# Mutating a nanobody against a Burkholderiales ParB/Sulfiredoxin domain-containing protein

The starting design was a 114-residue nanobody (VHH) that had no reliably modelled position on its target, a ParB/Sulfiredoxin domain-containing protein from Burkholderiales. All complexes and binding outcomes described here were computed, and none was measured.

Target, possibly a single domain of the protein: MREERLDPLLVQLVAQGATLEESHRDGRRYTLIAGHQRLPISAVLGVKLEREGHIRPLCRLSSKTLWVASN

Starting binder: QVQLVESGGGLVQAGGSLRLSCAASGSISGAPFIGWYRQAPGKQRELVAAIFGDGSIGYADSVKGRFTLSRDNAKNTVYLQMNSLKPEDTAVYYCNVYKGREYWGQGTQVTVSS

The two are predicted to dock like this:
Amino acid sequence: MREERLDPLLVQLVAQGATLEESHRDGRRYTLIAGHQRLPISAVLGVKLEREGHIRPLCRLSSKTLWVASN
Amino acid sequence: QVQLVESGGGLVQAGGSLRLSCAASGSISGAPFIGWYRQAPGKQRELVAAIFGDGSIGYADSVKGRFTLSRDNAKNTVYLQMNSLKPEDTAVYYCNVYKGREYWGQGTQVTVSS
Repeated sequence: MREERLDPLLVQLVAQGATLEESHRDGRRYTLIAGHQRLPISAVLGVKLEREGHIRPLCRLSSKTLWVASN
Repeated sequence: QVQLVESGGGLVQAGGSLRLSCAASGSISGAPFIGWYRQAPGKQRELVAAIFGDGSIGYADSVKGRFTLSRDNAKNTVYLQMNSLKPEDTAVYYCNVYKGREYWGQGTQVTVSS
């Protein structure tokens, strides 16, 4: 828990236009989408990005939510 | 920069069909979100259909089985085929793309008469 701080690079990637897809099928599973790369992000970090106001929902469907930078 | 232009709206009788197009002036390749929203007078804008970055497609429950979203990468264009139209589908339809930021078209009016 002490080392579960948001990586500044992750926050910067989101601010620069990377997005997160949250799958609803098997609990909260987040994937960072940066350019052509897709990287799994731990649920703890995904929830923390939301809780700290770095991401907002762009759209929400039954199977997934797409998150983008708050501003 | 991306500019979006919707077309294909119009007046149609209930039960009819329309095909909306959204032509993009900038590349929408790799966009994590491409979709259609609609807004009826006095109502909030609502998502109708979307293509996500992984290529999956989602639909609002109100249009499932009647509307089909597709794209033509060679033409940099997204389509919404609307079948079995109902008066409740009457709205301005907007194309929306997220690629670094949100881009919106100006909208195209769809009016379904009974």

Residues were numbered sequentially along each chain, without an antibody numbering scheme. Each round mutated the incumbent, the best design up to that point, and was compared with it.

## Round 1: Tyr98 to Val

Mutating binder Tyr98 to Val in CDR3 left the modelled interaction essentially unchanged. The mutation traded an aromatic ring for a small branched side chain, but neither version had a dependable placement from which to read contacts. The starting design remained the incumbent.

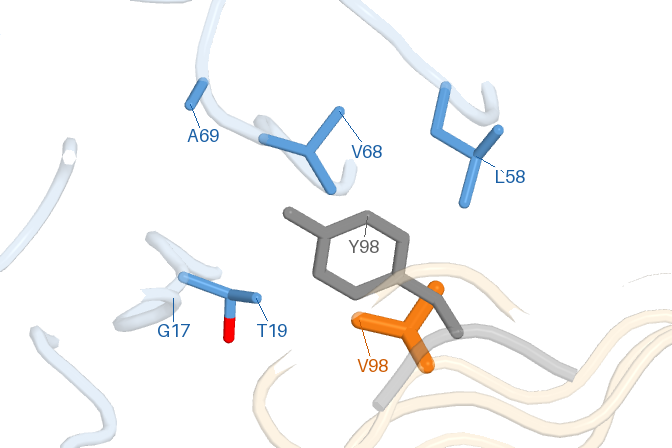
Binder Tyr98 to Val is shown with target Thr19, Leu58 and Val68, with the old side chain in gray, the new one in orange and target residues in blue. Dashes in these pictures mark polar contacts in a single prediction; the text follows the consensus of the predictions, so the two can differ.

## Round 2: Pro32 to Met

With Pro32 changed to Met in CDR1, the modelled interaction became weaker, and the mutation was dropped. Methionine is longer and more flexible than proline. The binder's position stayed uncertain, so no particular contact could be blamed.

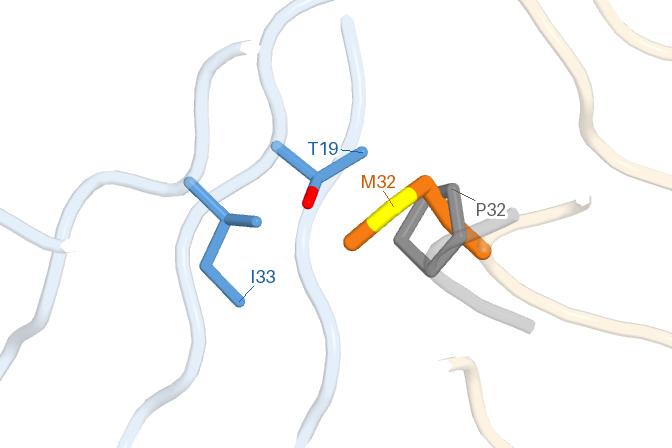
Binder Pro32 to Met is shown with target Thr19 and Ile33.

## Round 3: Phe33 to Trp

Changing Phe33 to Trp, also in CDR1, weakened the modelled interaction. The larger ring system did not settle the binder on the target, which left the loss without a structural explanation. Phe33 was retained.

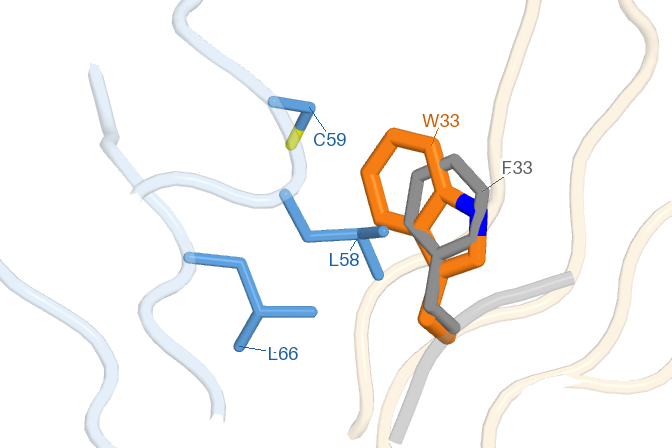
Binder Phe33 to Trp is shown with target Leu58, Cys59 and Leu66.

## Round 4: Gly53 to Glu and Tyr98 to His

Gly53 to Glu in CDR2, together with Tyr98 to His in CDR3, gave a weaker modelled interaction. The pair added a negative charge and a smaller, more polar ring. Their effects could not be separated, the placement was still unresolved, and neither was kept.

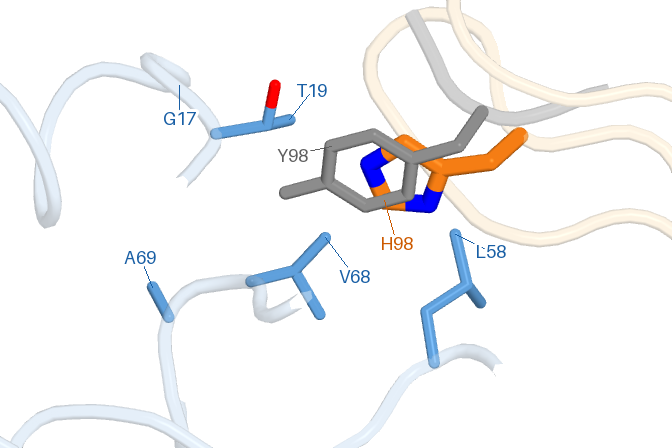
Binder Tyr98 to His is shown with target Thr19, Leu58 and Val68.

## Round 5: Phe52 to Trp

Mutating Phe52 to Trp in CDR2 made the modelled interaction much stronger. The binder now adopted a well-defined position, with Trp52 lying against target Cys59, Leu61, Lys64, Thr65 and Leu66. The broad indole probably covered this largely nonpolar strand surface, including the hydrocarbon part of the lysine, more fully than a phenyl ring could. This variant became the incumbent.

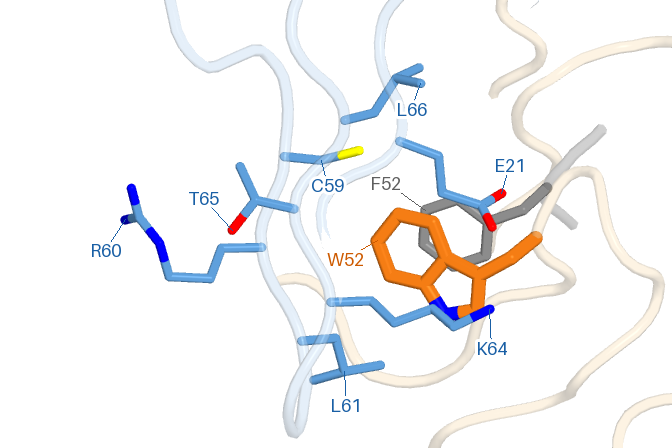
Binder Phe52 to Trp is shown with target Cys59, Leu61, Lys64, Thr65 and Leu66.

## Round 6: Trp52 to Ala

When Trp52 was mutated to Ala, the modelled interaction became much weaker. The ring that had covered the target patch from Cys59 to Leu66 was gone, and the binder lost its defined placement. Since phenylalanine had also failed to fix the binder in place, the site appeared to need the size or shape of tryptophan, which was retained.

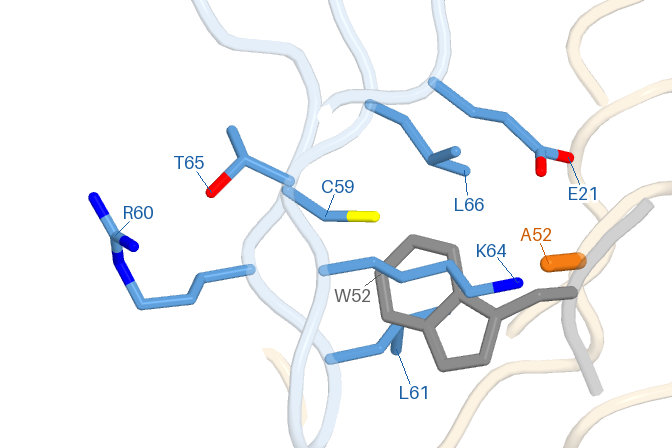
Binder Trp52 to Ala is shown with target Cys59, Leu61, Lys64, Thr65 and Leu66.

## Round 7: Tyr59 to Gly

Replacing Tyr59 with Gly at the end of CDR2 sharply weakened the modelled interaction. The tyrosine had only grazed target Leu61 and Ser62, yet without it the binder could not be reliably positioned. Such slight contact did not account for the loss. Tyr59, which was kept, may have supported the binder's own structure, whereas glycine would loosen the backbone.

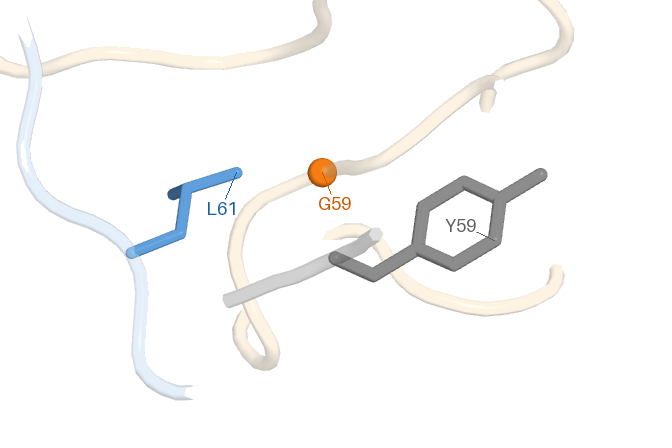
Binder Tyr59 to Gly is shown with target Leu61.

## Round 8: Ser56 to Gly

Ser56 to Gly in CDR2 produced a weaker modelled interaction. The serine had formed a hydrogen bond with target Lys64, while glycine made no persistent contact. Binder Pro32 gained packing against target Thr19, but this apparently did not make up for losing a polar partner for the lysine. The incumbent stood.

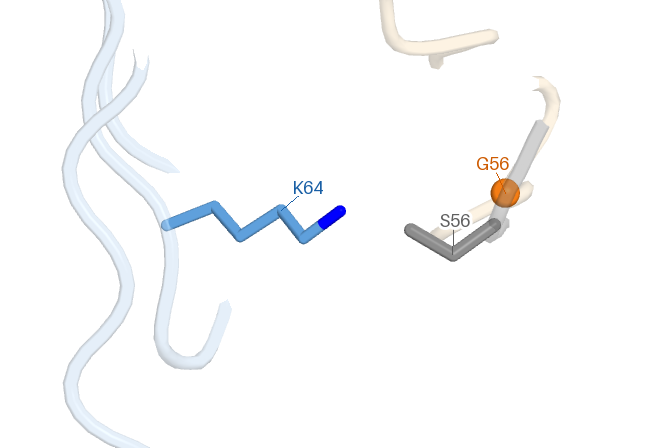
Binder Ser56 to Gly is shown with target Lys64.

## Round 9: Gly53 to Glu

Gly53 to Glu, this time alone, left the modelled interaction far weaker. The glycine backbone had hydrogen-bonded to target Glu21. Glutamate instead packed against target Ile33 and formed a salt bridge with target Arg38. Elsewhere, binder Pro32 gained contact with target Thr19, and Trp52 lost contact with target Leu61.

The salt bridge was therefore not enough. One possible cost was placing another negative charge near target Glu21 and binder Asp54. The mutation was discarded.

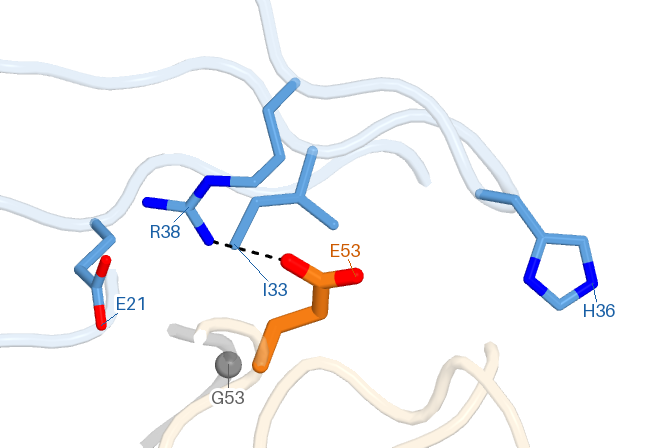
Binder Gly53 to Glu is shown with target Glu21, Ile33, His36 and Arg38.

## Round 10: Gly53 to Arg

Mutating Gly53 to Arg also greatly weakened the modelled interaction. The incumbent's backbone hydrogen bond to target Glu21 gave way to an uncertain binding position. A long, positive side chain may have been crowded or repelled by target Arg38. Neither charge had suited this site, and the incumbent was unchanged.

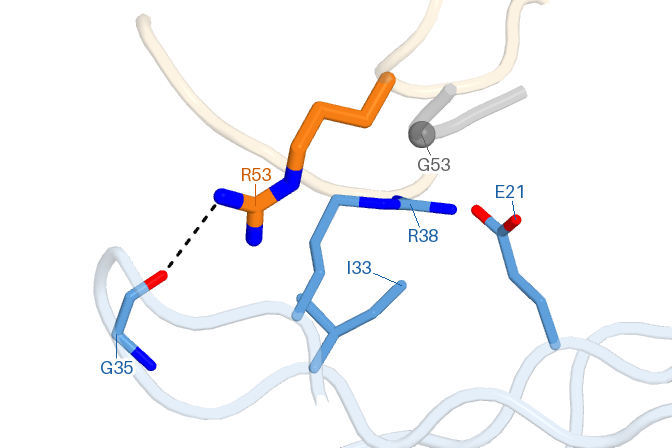
Binder Gly53 to Arg is shown with target Glu21, Ile33, Gly35 and Arg38.

## Round 11: Gly53 to Gln

With Gly53 changed to Gln, the modelled interaction grew stronger. In place of the backbone bond to target Glu21, glutamine packed against target Ile33 and Arg38 and hydrogen-bonded to Arg38. Binder Trp52 gained contact with target Glu21 while losing Leu61, and binder Asp54 gained packing against Arg38.

Glutamine and glutamate are similar in size, and both reached Ile33 and cost Trp52 its Leu61 contact. Their opposite outcomes thus pointed to charge: a neutral amide probably fitted better between the target's acidic Glu21 and basic Arg38. Gln53 joined Trp52 in the incumbent.

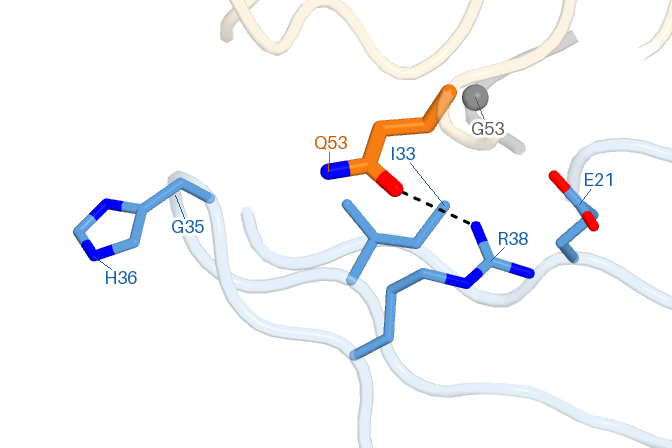
Binder Gly53 to Gln is shown with target Glu21, Ile33, Gly35, His36 and Arg38.

## Round 12: Pro32 to Lys

Changing Pro32 to Lys in CDR1 caused a large drop in the strength of the modelled interaction. Proline had rested against target Thr19, Ile33 and Leu66, of which lysine kept only Ile33. Binder Trp52 regained target Leu61, but Asp54 lost its packing on target Arg38 and Tyr98 lost target Leu66. Together with the methionine result, this suggested that the mostly nonpolar site disfavored long side chains. The lysine was not kept.

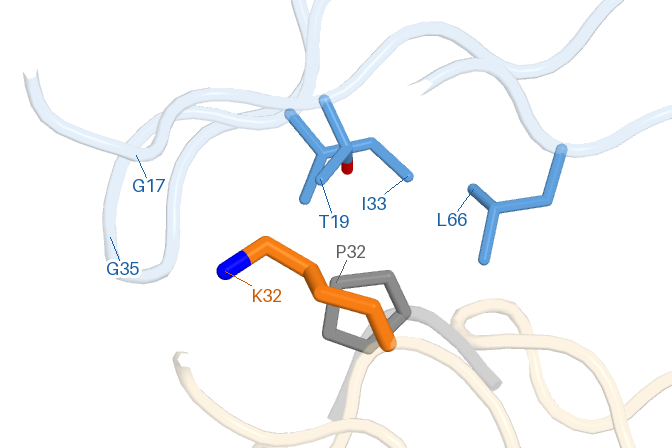
Binder Pro32 to Lys is shown with target Thr19, Ile33, Gly35 and Leu66.

## Round 13: Gly30 to His

Gly30 to His in CDR1 made no appreciable difference to the modelled interaction. Glycine had just brushed target Gly35, whereas histidine lay against target His36 in the same loop. The added contact may have been too exposed to contribute much, and the incumbent kept Gly30.

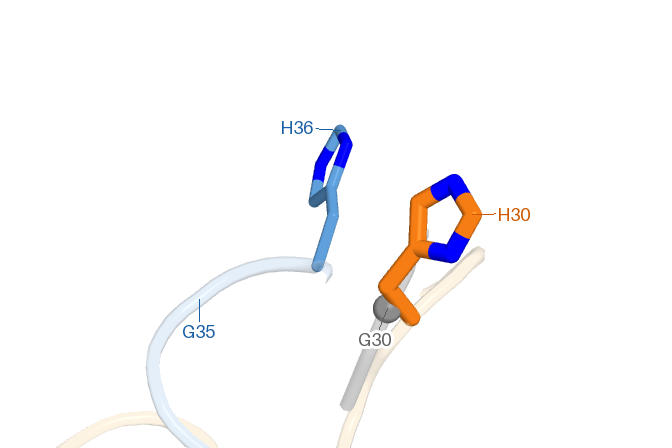
Binder Gly30 to His is shown with target Gly35 and His36.

## Round 14: Ala50 to Ile

After Ala50 was mutated to Ile in CDR2, the modelled interaction was much weaker. Alanine had made only marginal contact with target Leu61, and the isoleucine variant had no trustworthy placement. Although isoleucine matches leucine chemically, there was probably too little room for a branched side chain. Ala50 was retained.

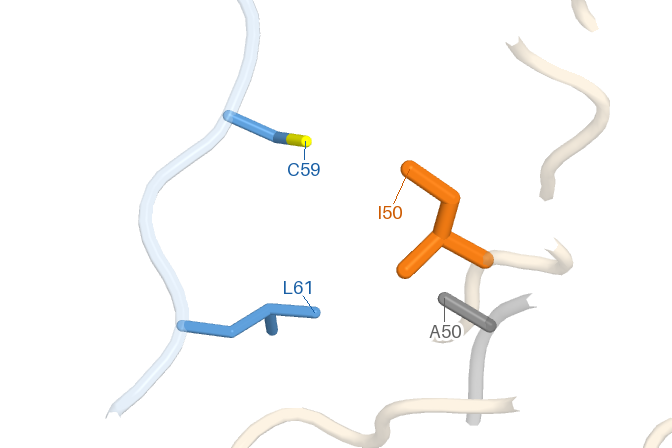
Binder Ala50 to Ile is shown with target Cys59 and Leu61.

## Round 15: Asp54 to Lys

Mutating Asp54 to Lys in CDR2 weakened the modelled interaction substantially. Aspartate had sat close to the like-charged target Glu21, but had also packed against target Arg38 and formed salt bridges with Arg38 and Lys64. With lysine, the binder's position became uncertain. Any relief of repulsion from Glu21 was probably outweighed by facing those basic residues with a positive charge. Asp54 stayed.

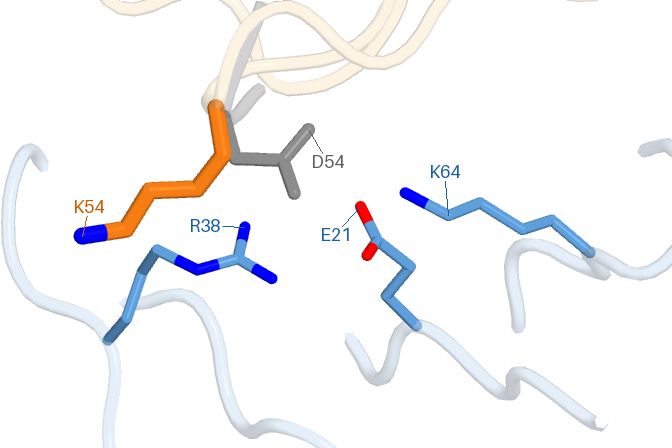
Binder Asp54 to Lys is shown with target Glu21, Arg38 and Lys64, with the variant laid onto the earlier design's pose.

## Round 16: Pro32 to Ala and Gly58 to Glu

Pro32 to Ala in CDR1, combined with Gly58 to Glu in CDR2, strengthened the modelled interaction. Alanine kept proline's contacts with target Thr19 and Leu66 but gave up Ile33. Gly58 had only skimmed target Leu61 and Ser62. Glutamate packed against Leu61 and Ser63 and hydrogen-bonded to the backbones and side chains of target Ser62 and Ser63.

The surrounding contacts also shifted. Binder framework residue Leu47 gained target Cys59, and Trp52 regained target Leu61 while losing Glu21, Thr65 and Leu66. A carboxylate suits the amide and hydroxyl donors of a serine loop, offering a plausible reason for the gain, but neither mutation was tested alone. Both were carried forward.

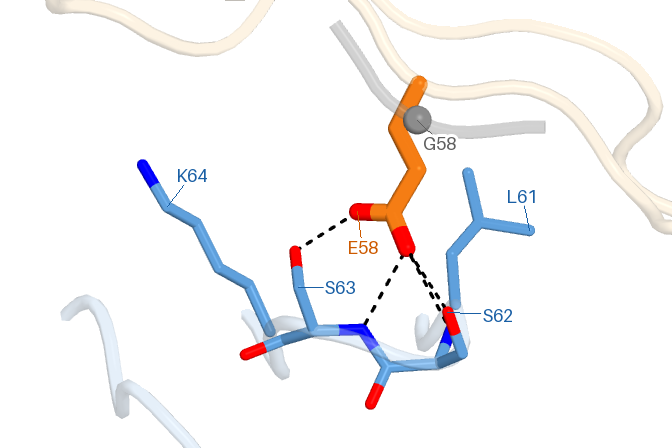
Binder Gly58 to Glu is shown with target Leu61, Ser62, Ser63 and Lys64.

## The resulting design

The best design carried Pro32 to Ala, Phe52 to Trp, Gly53 to Gln and Gly58 to Glu. Its modelled interaction was much stronger than that of the starting design, and its interface was predicted with confidence.

Final binder: QVQLVESGGGLVQAGGSLRLSCAASGSISGAAFIGWYRQAPGKQRELVAAIWQDGSIEYADSVKGRFTLSRDNAKNTVYLQMNSLKPEDTAVYYCNVYKGREYWGQGTQVTVSS

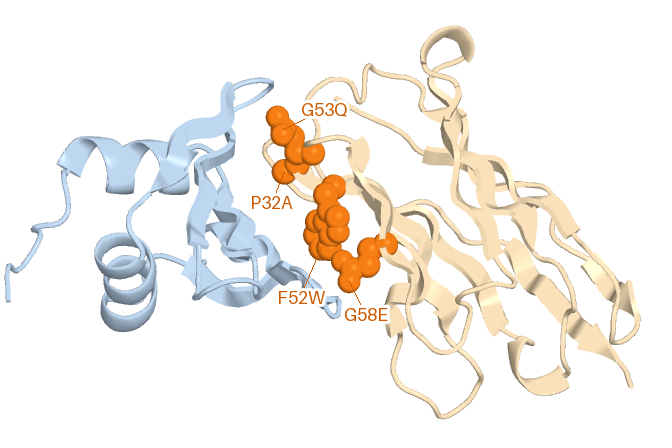
The whole final complex is shown with the target in pale blue, the binder in pale orange and the side chains that differ from the start as orange spheres.

## What the predictions favored for this target

The predictions favored nonpolar cover for the target's strands, centered on tryptophan at binder position 52 against target Cys59, Leu61 and Lys64. Around it, binder Phe33 met target Cys59 and Leu66, Leu47 met Cys59 and Leu61, and Tyr98 met Thr19, Leu58 and Val68. A compact residue at binder position 32 fitted against target Thr19 and Leu66.

Among polar contacts, the models preferred neutral glutamine at binder position 53, which packed on target Ile33 and hydrogen-bonded to Arg38 and the Gly35 backbone. Target Lys64 was served by a salt bridge from binder Asp54 and a hydrogen bond from Ser56. Binder Glu58 engaged the target's Ser62–Ser63 loop, though its benefit was seen only alongside Ala32. Binder Ser29 hydrogen-bonded to target His36 but was never varied.

The predictions argued against long side chains at binder position 32, added bulk at 50, smaller residues at 52, either charge at 53, a positive charge at 54, and glycine at 56 or 59.